A tryptophan sits on a helix of the target, with basic residues and a histidine for neighbours and loops close by. That target is a methylated-DNA-[protein]-cysteine S-methyltransferase DNA binding domain-containing protein from the Microgenomates group, and the binder is an antibody Fv.

Target sequence: MTNQKLKLFDRVYETVKKIPEGKVMTYGQIAEILGTHDARKVGWAMHGNKDPRIPCHRVVNRKGAVAVNYAFGGGWKEQKMRLLSEGVKFKDEMHVDLKKYLWQIR

Starting design: VH: QITLKESGPTLVKPTQTLTLTCTFSGFSLDTDDLGMSWIRQPPGKALEWLASIDSDGYGFNNPSLKSRLTVTKDTSKNQVVLTMTNMDPVDTATYYCARFYDDVTRGYYFDIWGQGTLVTVSS VL: DIQMTQSPSSLSTSVGDRVTITCRASQDIFSWLAWYQQKPGKAPKLLIYAASILESGVASRFSGSGSGTDFTFTISSLQPEDVATYFCQQASDYYLTFGQGTKLEIK

Backbone model:
Amino acid sequence: MTNQKLKLFDRVYETVKKIPEGKVMTYGQIAEILGTHDARKVGWAMHGNKDPRIPCHRVVNRKGAVAVNYAFGGGWKEQKMRLLSEGVKFKDEMHVDLKKYLWQIR
Amino acid sequence: QITLKESGPTLVKPTQTLTLTCTFSGFSLDTDDLGMSWIRQPPGKALEWLASIDSDGYGFNNPSLKSRLTVTKDTSKNQVVLTMTNMDPVDTATYYCARFYDDVTRGYYFDIWGQGTLVTVSS
Amino acid sequence: DIQMTQSPSSLSTSVGDRVTITCRASQDIFSWLAWYQQKPGKAPKLLIYAASILESGVASRFSGSGSGTDFTFTISSLQPEDVATYFCQQASDYYLTFGQGTKLEIK
């Protein structure tokens, strides 16, 4: 992993830490804040996170979907359970209601 | 019916530029959040990823090939085009196009492949 | 680059046998791994993605497991139509890389 890639991941984690309990952001939203178009970098950072205090479960795709291969525990169901415990509601099996729960960083 | 088909020259000389076209049907790269990649396989050898273009039109290239690669798409023609400069005999391979979901929640895996086209680079 | 090393490079076994192929990544790729089947003269076919999730329409005798650096692909009961070369692929980095392949034959 290159030095520039490690620095980008740290910037992703700092952005994700700002997401309050009960809110979500999208991979693309975080990518845009960091000046990159490629939401894959954000997804790879989420999978690479080893610090349980970084709230990676609060990051969903542009349609509000939880990750099929969510890294902590039991995949998408674990991510959903964490979001439900924070009061985040879903509009269907895998999609958060983004109209209510999408967070904008100041 | 979903199809991908590679087309282009099957024989090129060293130093020439290769242009390959992937023509697809049965889906839309833009509206279905799909991307397309070029992957090659030298005879009897491993697959090597060359370049991708995502659903928003951003391309990324294998760094081992540096700036030899350009990938573009033309959604009006359902085509993705690979350009590879300065061909060498070591670039002889079967070239595939393959699609992927441009959705980080699934990962970047190639669910549909073209049949491939053999490109021979010979002096 | 993330290097993917498969083992064994070739395997000859009998119909009905359990087949195990391994793939090792040079660094942690979490669960970002796929397995492909390639028959002679054909394009690869996706069997498994995210290390363990079976692609739609793929037979249940195929399975995958692992995370981190060590991954396993299993055919629970080998069938004649499973003769092929099998490849792993990582997607943990921008730069996608494939294993060198494992040729599977029936003796």
């Amino acid at each position: 992993m290159t030095n520039q890639k490690l620095k980008l991941f740290d910037r992703v984690y700092e952005t994700v830490k700002k997401i309050p309990e009960g809110k979500v952001m999208t991979y693309g939203q975080i990518a845009e804040i960091l000046g990159t178009h490629d939401a894959r970098k954000v997804g790879w950072a989420m999978h690479g996170n080893k610090d349980p205090r970084i709230p990676c479960h609060r990051v969903v795709n542009r349609k509000g979907a939880v990750a099929v291969n969510y890294a902590f525990g039991g995949g998408w169901k674990e991510q959903k359970m964490r979001l439900l415990s924070e009061g985040v509601k879903f509009k269907d099996e895998m999609h958060v209601d983004l109209k209510k729960y999408l967070w904008q960083i100041r | 019916q979903i199809t991908l088909k590679e087309s282009g020259p099957t024989l090129v000389k060293p130093t020439q530029t290769l242009t390959l076209t992937c023509t697809f049907s049965g889906f839309s790269l833009d509206t279905d959040d799909l991307g397309m990649s070029w992957i090659r396989q030298p005879p009897g050898k491993a697959l090597e990823w060359l370049a991708s273009i995502d659903s928003d039109g951003y391309g990324f290239n294998n760094p081992s090939l540096k700036s030899r690669l350009t990938v573009t798409k033309d959604t009006s023609k359902n085509q993705v085009v690979l350009t590879m400069t300065n061909m060498d005999p070591v670039d002889t391979a079967t070239y595939y196009c393959a699609r992927f979901y441009d959705d980080v929640t699934r990962g970047y895996y190639f669910d549909i492949w073209g049949q491939g086209t053999l490109v021979t680079v010979s002096s | 680059d993330i290097q993917m090393t498969q083992s064994p490079s070739s395997l000859s076994t009998s119909v009905g046998d359990r087949v195990t192929i391994t793939c090792r990544a040079s660094q942690d790729i979490f669960s970002w791994l796929a397995w492909y089947q390639q028959k002679p003269g054909k394009a690869p076919k996706l069997l498994i993605y995210a290390a363990s999730i079976l692609e739609s329409g793929v037979a249940s005798r195929f399975s995958g497991s692992g995370s981190g650096t060590d991954f396993t692909f299993t055919i629970s009961s080998l069938q004649p139509e499973d003769v092929a070369t099998y490849f792993c692929q990582q997607a943990s980095d921008y730069y996608l890389t494939f294993g060198q392949g494992t040729k599977l034959e029936i003796k």

All structures and effects here are computed, and none has been confirmed at the bench. Numbering runs sequentially along each chain. Binder residues carry VH or VL, and unprefixed residues belong to the target. Each mutant is built on, and compared with, the baseline: the best design so far.

What happens with VL W32Y in CDR-L1 and VL S92G in CDR-L3, when the starting design has no reliable pose from which to read contacts? Predicted affinity is far higher, and this mutant becomes the baseline. VL Y32 hydrogen-bonds to the backbone of G43 and rests against W44 and H47, while VL G92 only grazes K5 and W44. Smaller residues may let these loops settle against the helix, though this comparison cannot separate the substitutions.

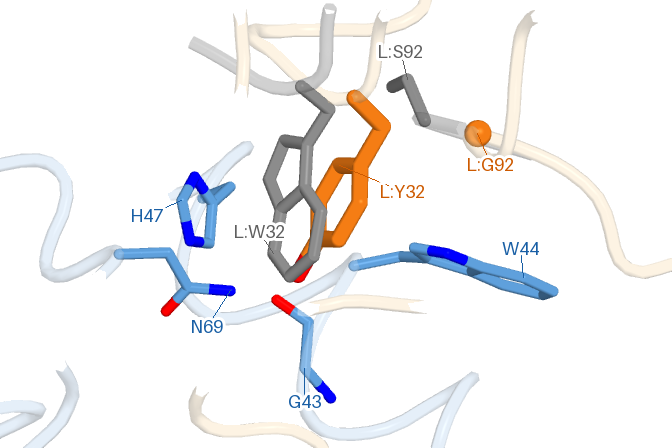
VL W32Y and VL S92G, old side chains gray and new ones orange, with target G43, W44, H47 and N69 in blue. Dashes in these pictures mark polar contacts in a single prediction; the text follows the consensus of the predictions, so the two can differ.

VH L34 has no lasting target contact, whereas VH V104 in CDR-H3 lies against Y27 and A39 and hydrogen-bonds through its backbone to N69. What do VH L34V and VH V104G do together? They are predicted to impair binding severely, and no dependable pose remains. Lost valine packing and a floppier loop are plausible causes, but VH L34V may contribute.

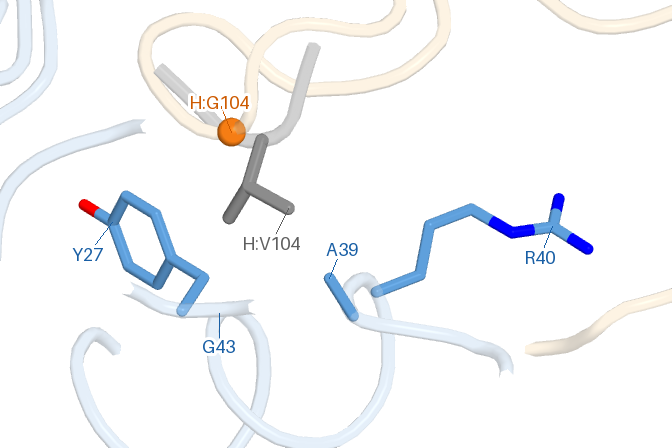
VH V104G with target Y27, A39, R40 and G43.

How about VH F60Y with VH Y108I, changing two rings that both lean on R40? This mutant underperforms in silico. VH I108 still meets R40, but VH Y60 merely brushes D38. Although VH D102 gains a salt bridge to R40, CDR-H3 loses backbone hydrogen bonds to V68 and N69, which may outweigh it.

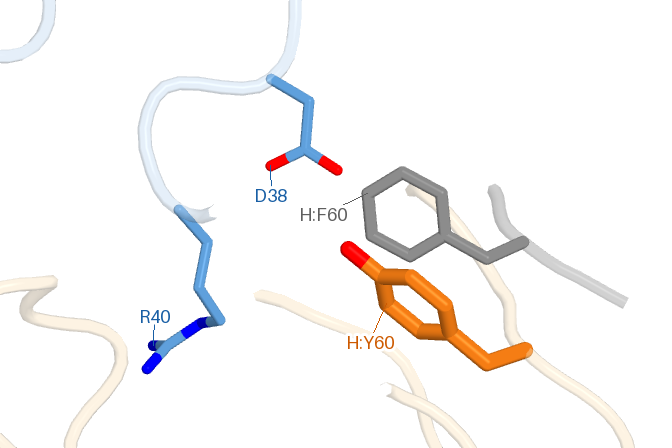
VH F60Y with target D38 and R40.

VL G92 only skims K5 and W44, so what follows from VL G92I? Predicted affinity is far lower, and the antibody can no longer be placed with confidence. The position may lack room for a side chain, or need a backbone shape that glycine adopts easily.

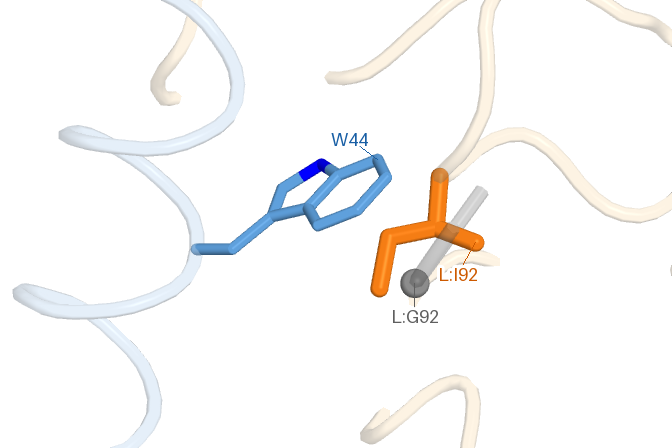
VL G92I with target W44.

What if leucine replaces both VH F60, which rests on R40, and VL D93, which lightly touches K5 and W44? With VH F60L and VL D93L, the predicted effect is strongly negative. VL L93 now packs against W44, but VH L60 hardly reaches R40, and the hydrogen bonds from VL Y32 to G43 and VL A91 to W44 disappear. The added hydrophobic contact seems to come with a poorer fit along the helix.

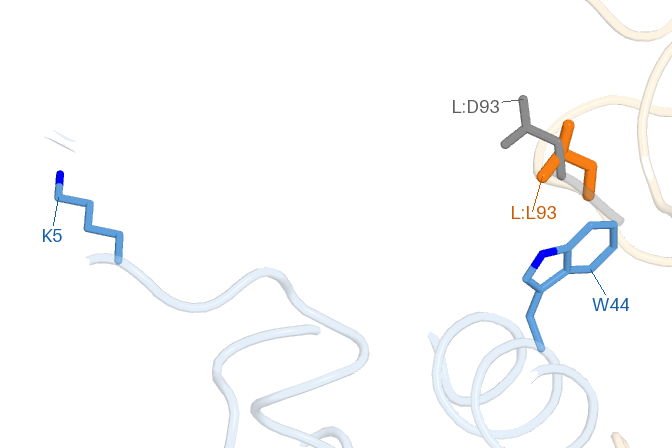
VL D93L with target K5 and W44.

VL I53 in CDR-L2 sits against V68, and VL G92 lies at the fringe of K5 and W44. How do VL I53Y and VL G92R fare? The mutant is predicted to bind far worse and has no trustworthy pose. Either larger residue could crowd the interface, with VL R92 suspect given the isoleucine result there.

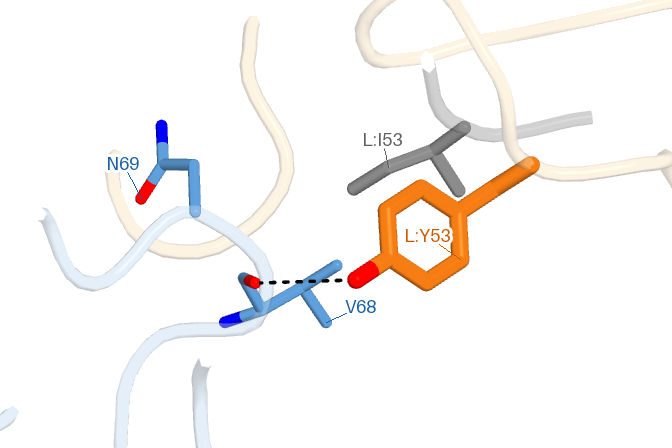
VL I53Y with target V68 and N69.

What comes of pairing VH F60Y with VL S31G, where the phenylalanine contacts R40 and the serine just reaches H47? Predicted affinity is higher, and both substitutions enter the baseline. VH Y60 keeps the R40 packing and adds hydrogen bonds to H37 and D38. VL G31 makes no stable contact, and VL Y32 loses its bond to G43. The new hydroxyl may help, but it makes no such bonds alongside VH Y108I, so context appears to matter and VL S31G may share the credit.

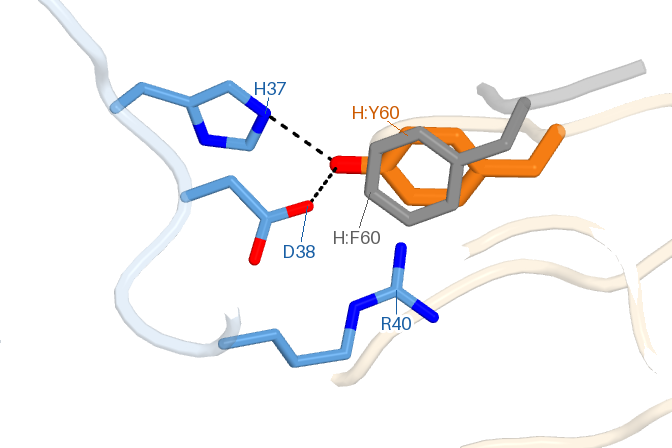
VH F60Y with target H37, D38 and R40.

What does VL G92S do, returning the starting serine where glycine grazes K5 and W44? It underperforms by a wide margin in silico. Serine makes the same faint contacts, but VL F30 comes off W44 and VH V104 off R40. Even a small side chain apparently shifts the fit, suggesting that glycine contributes to the first mutant's gain.

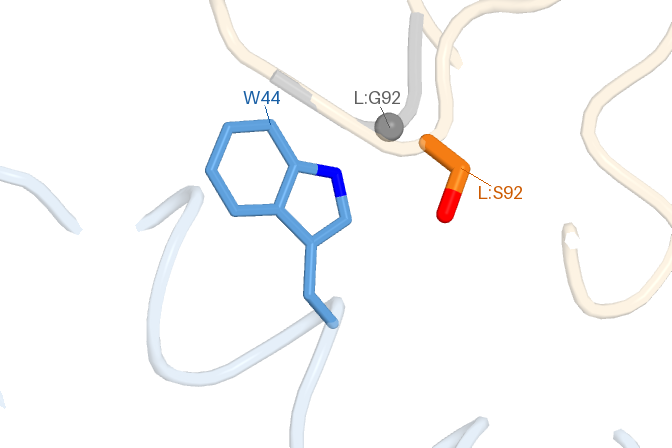
VL G92S with target W44.

VL F30 nestles among M1, F9, W44 and G48, while VL Y94 lies across D38, R40, K41 and W44. Where do VL F30Q and VL Y94F take the design? Predicted affinity is much lower. VL F94 keeps the same partners. VL Q30 hydrogen-bonds to the backbones of W44 and G48 but gives up packing with M1, F9 and W44. Losing that hydrophobic cluster is the likelier cause, though neither substitution is tested alone.

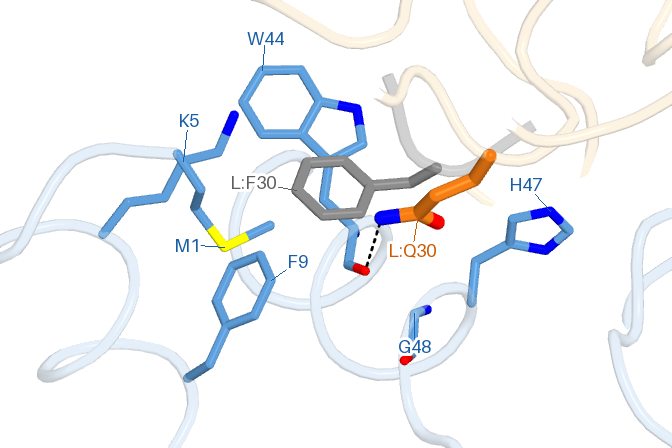
VL F30Q with target M1, K5, F9, W44, H47 and G48.

VH Y60 bonds to H37 and D38 and leans on R40; VH V104 touches Y27, A39, R40 and G43, with a backbone bond to N69. What about VH Y60M plus VH V104I? The predicted effect is negative. Methionine holds no steady contact, isoleucine loses G43 and N69, and the salt bridge from VH D56 to R62 breaks. Both the missing hydroxyl and the extra bulk in CDR-H3 could be responsible.

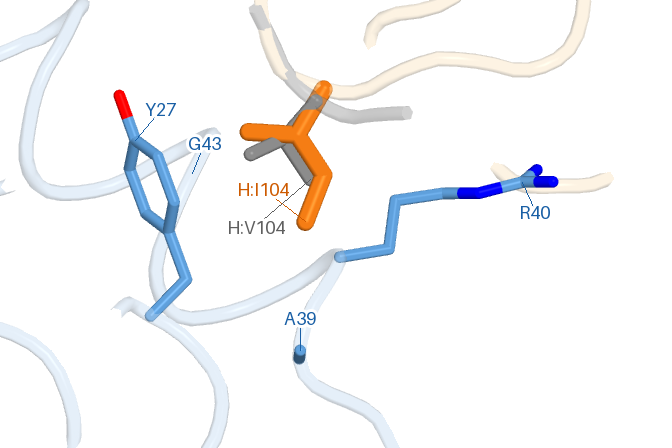
VH V104I with target Y27, A39, R40 and G43.

And VL G92R by itself, at the glycine that brushes K5 and W44? It is predicted to impair binding greatly, leaving no convincing pose. Repulsion from K5 is conceivable, but neutral replacements also fare badly, so space or backbone geometry is the more economical explanation.

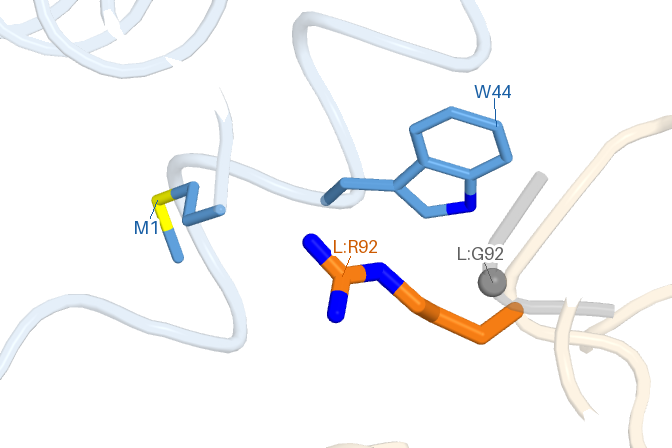
VL G92R with target M1 and W44.

VH D102 scarcely meets R62, and VH Y108 lies on R40. How does the design respond to VH D102N and VH Y108F? It is predicted to bind worse. VH F108 stays on R40, which VH N102 just reaches, while the links from VH D56 to R62 and VH Y60 to D38 vanish. Removing an acid near two arginines may be costly, though the local contacts explain little.

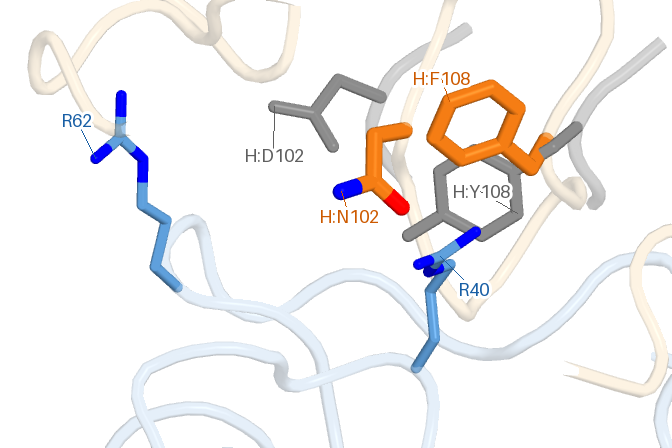
VH Y108F and VH D102N with target R40 and R62.

What happens when VL Y94D puts a small acid in place of the ring spanning D38, R40, K41 and W44? This mutant outperforms the baseline in silico and replaces it. VL D94 forms salt bridges with R40 and K41, plus a backbone hydrogen bond to R40, and VL D93 gains a salt bridge to K5. These pairings probably outweigh the lost packing and the nearby like charge of D38.

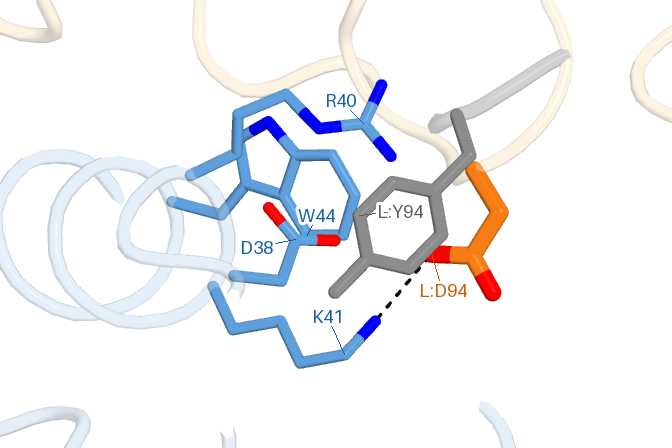
VL Y94D with target D38, R40, K41 and W44.

VH R106 makes glancing contact with N69, and VL D94 pairs with R40 and K41. What results from VH R106Q with VL D94Y? Predicted affinity is far lower. VH Q106 meets V68, and VL Y94 regains its packing and hydrogen-bonds to D38. However, the aspartate's salt bridges go, as do those from VH D33 to K63 and VH D56 to R62. Lost charge pairing is a likely cause, with the share due to VH R106Q unknown.

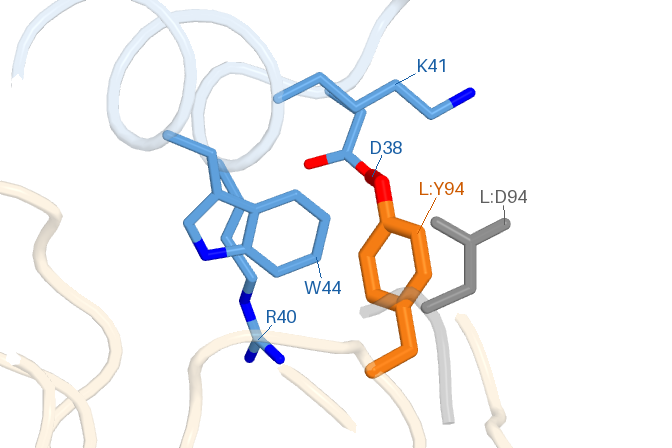
VL D94Y with target D38, R40, K41 and W44.

How does VL G92P fare, stiffening the loop where glycine skirts K5 and W44? The predicted effect is large and negative. Proline packs against W44, but VH V104 and VH T105 each lose a backbone hydrogen bond to N69. A reshaped CDR-L3 may disturb how the whole Fv sits.

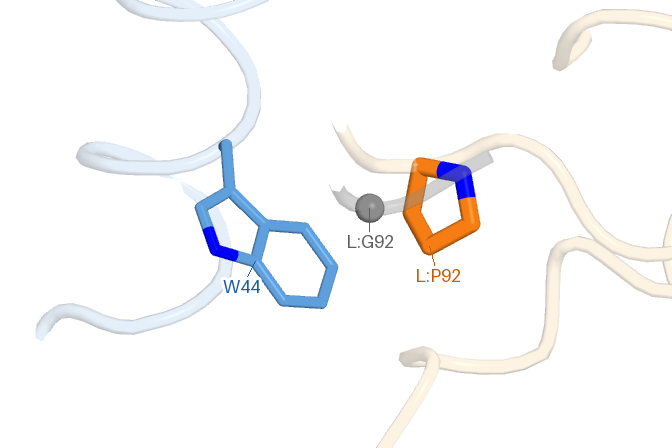
VL G92P with target W44.

The best design overall carries VH F60Y with VL S31G, VL W32Y, VL S92G and VL Y94D. It has a confidently modelled interface and is predicted to bind far better than the start.

Final design: VH: QITLKESGPTLVKPTQTLTLTCTFSGFSLDTDDLGMSWIRQPPGKALEWLASIDSDGYGYNNPSLKSRLTVTKDTSKNQVVLTMTNMDPVDTATYYCARFYDDVTRGYYFDIWGQGTLVTVSS VL: DIQMTQSPSSLSTSVGDRVTITCRASQDIFGYLAWYQQKPGKAPKLLIYAASILESGVASRFSGSGSGTDFTFTISSLQPEDVATYFCQQAGDDYLTFGQGTKLEIK

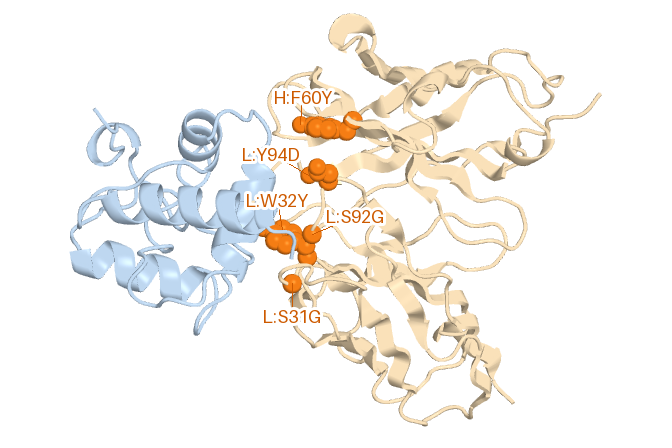
The whole final complex, target pale blue and binder pale orange, with side chains that differ from the start as orange spheres.

So what does this target want? Around W44, the predictions favor aromatic packing from VL F30 and VL Y32, a backbone hydrogen bond from VL A91, and glycine at VL position 92. They favor acids opposite the basic residues: VL D94 for R40 and K41, VL D93 for K5, VH D56 for R62, and VH D33 for R62 and K63. VH Y60 offers a hydroxyl to H37, and VH Y108 a ring to R40. Compact VH V104 and VH T105 rest on Y27 while their backbones hold the loop containing V68 and N69.

The predictions argue most clearly against a side chain at VL position 92 or tyrosine in place of VL D94. With less certainty, because the substitutions come in pairs, they also discourage making VL F30 polar, removing the ring at VH position 60, or resizing VH V104.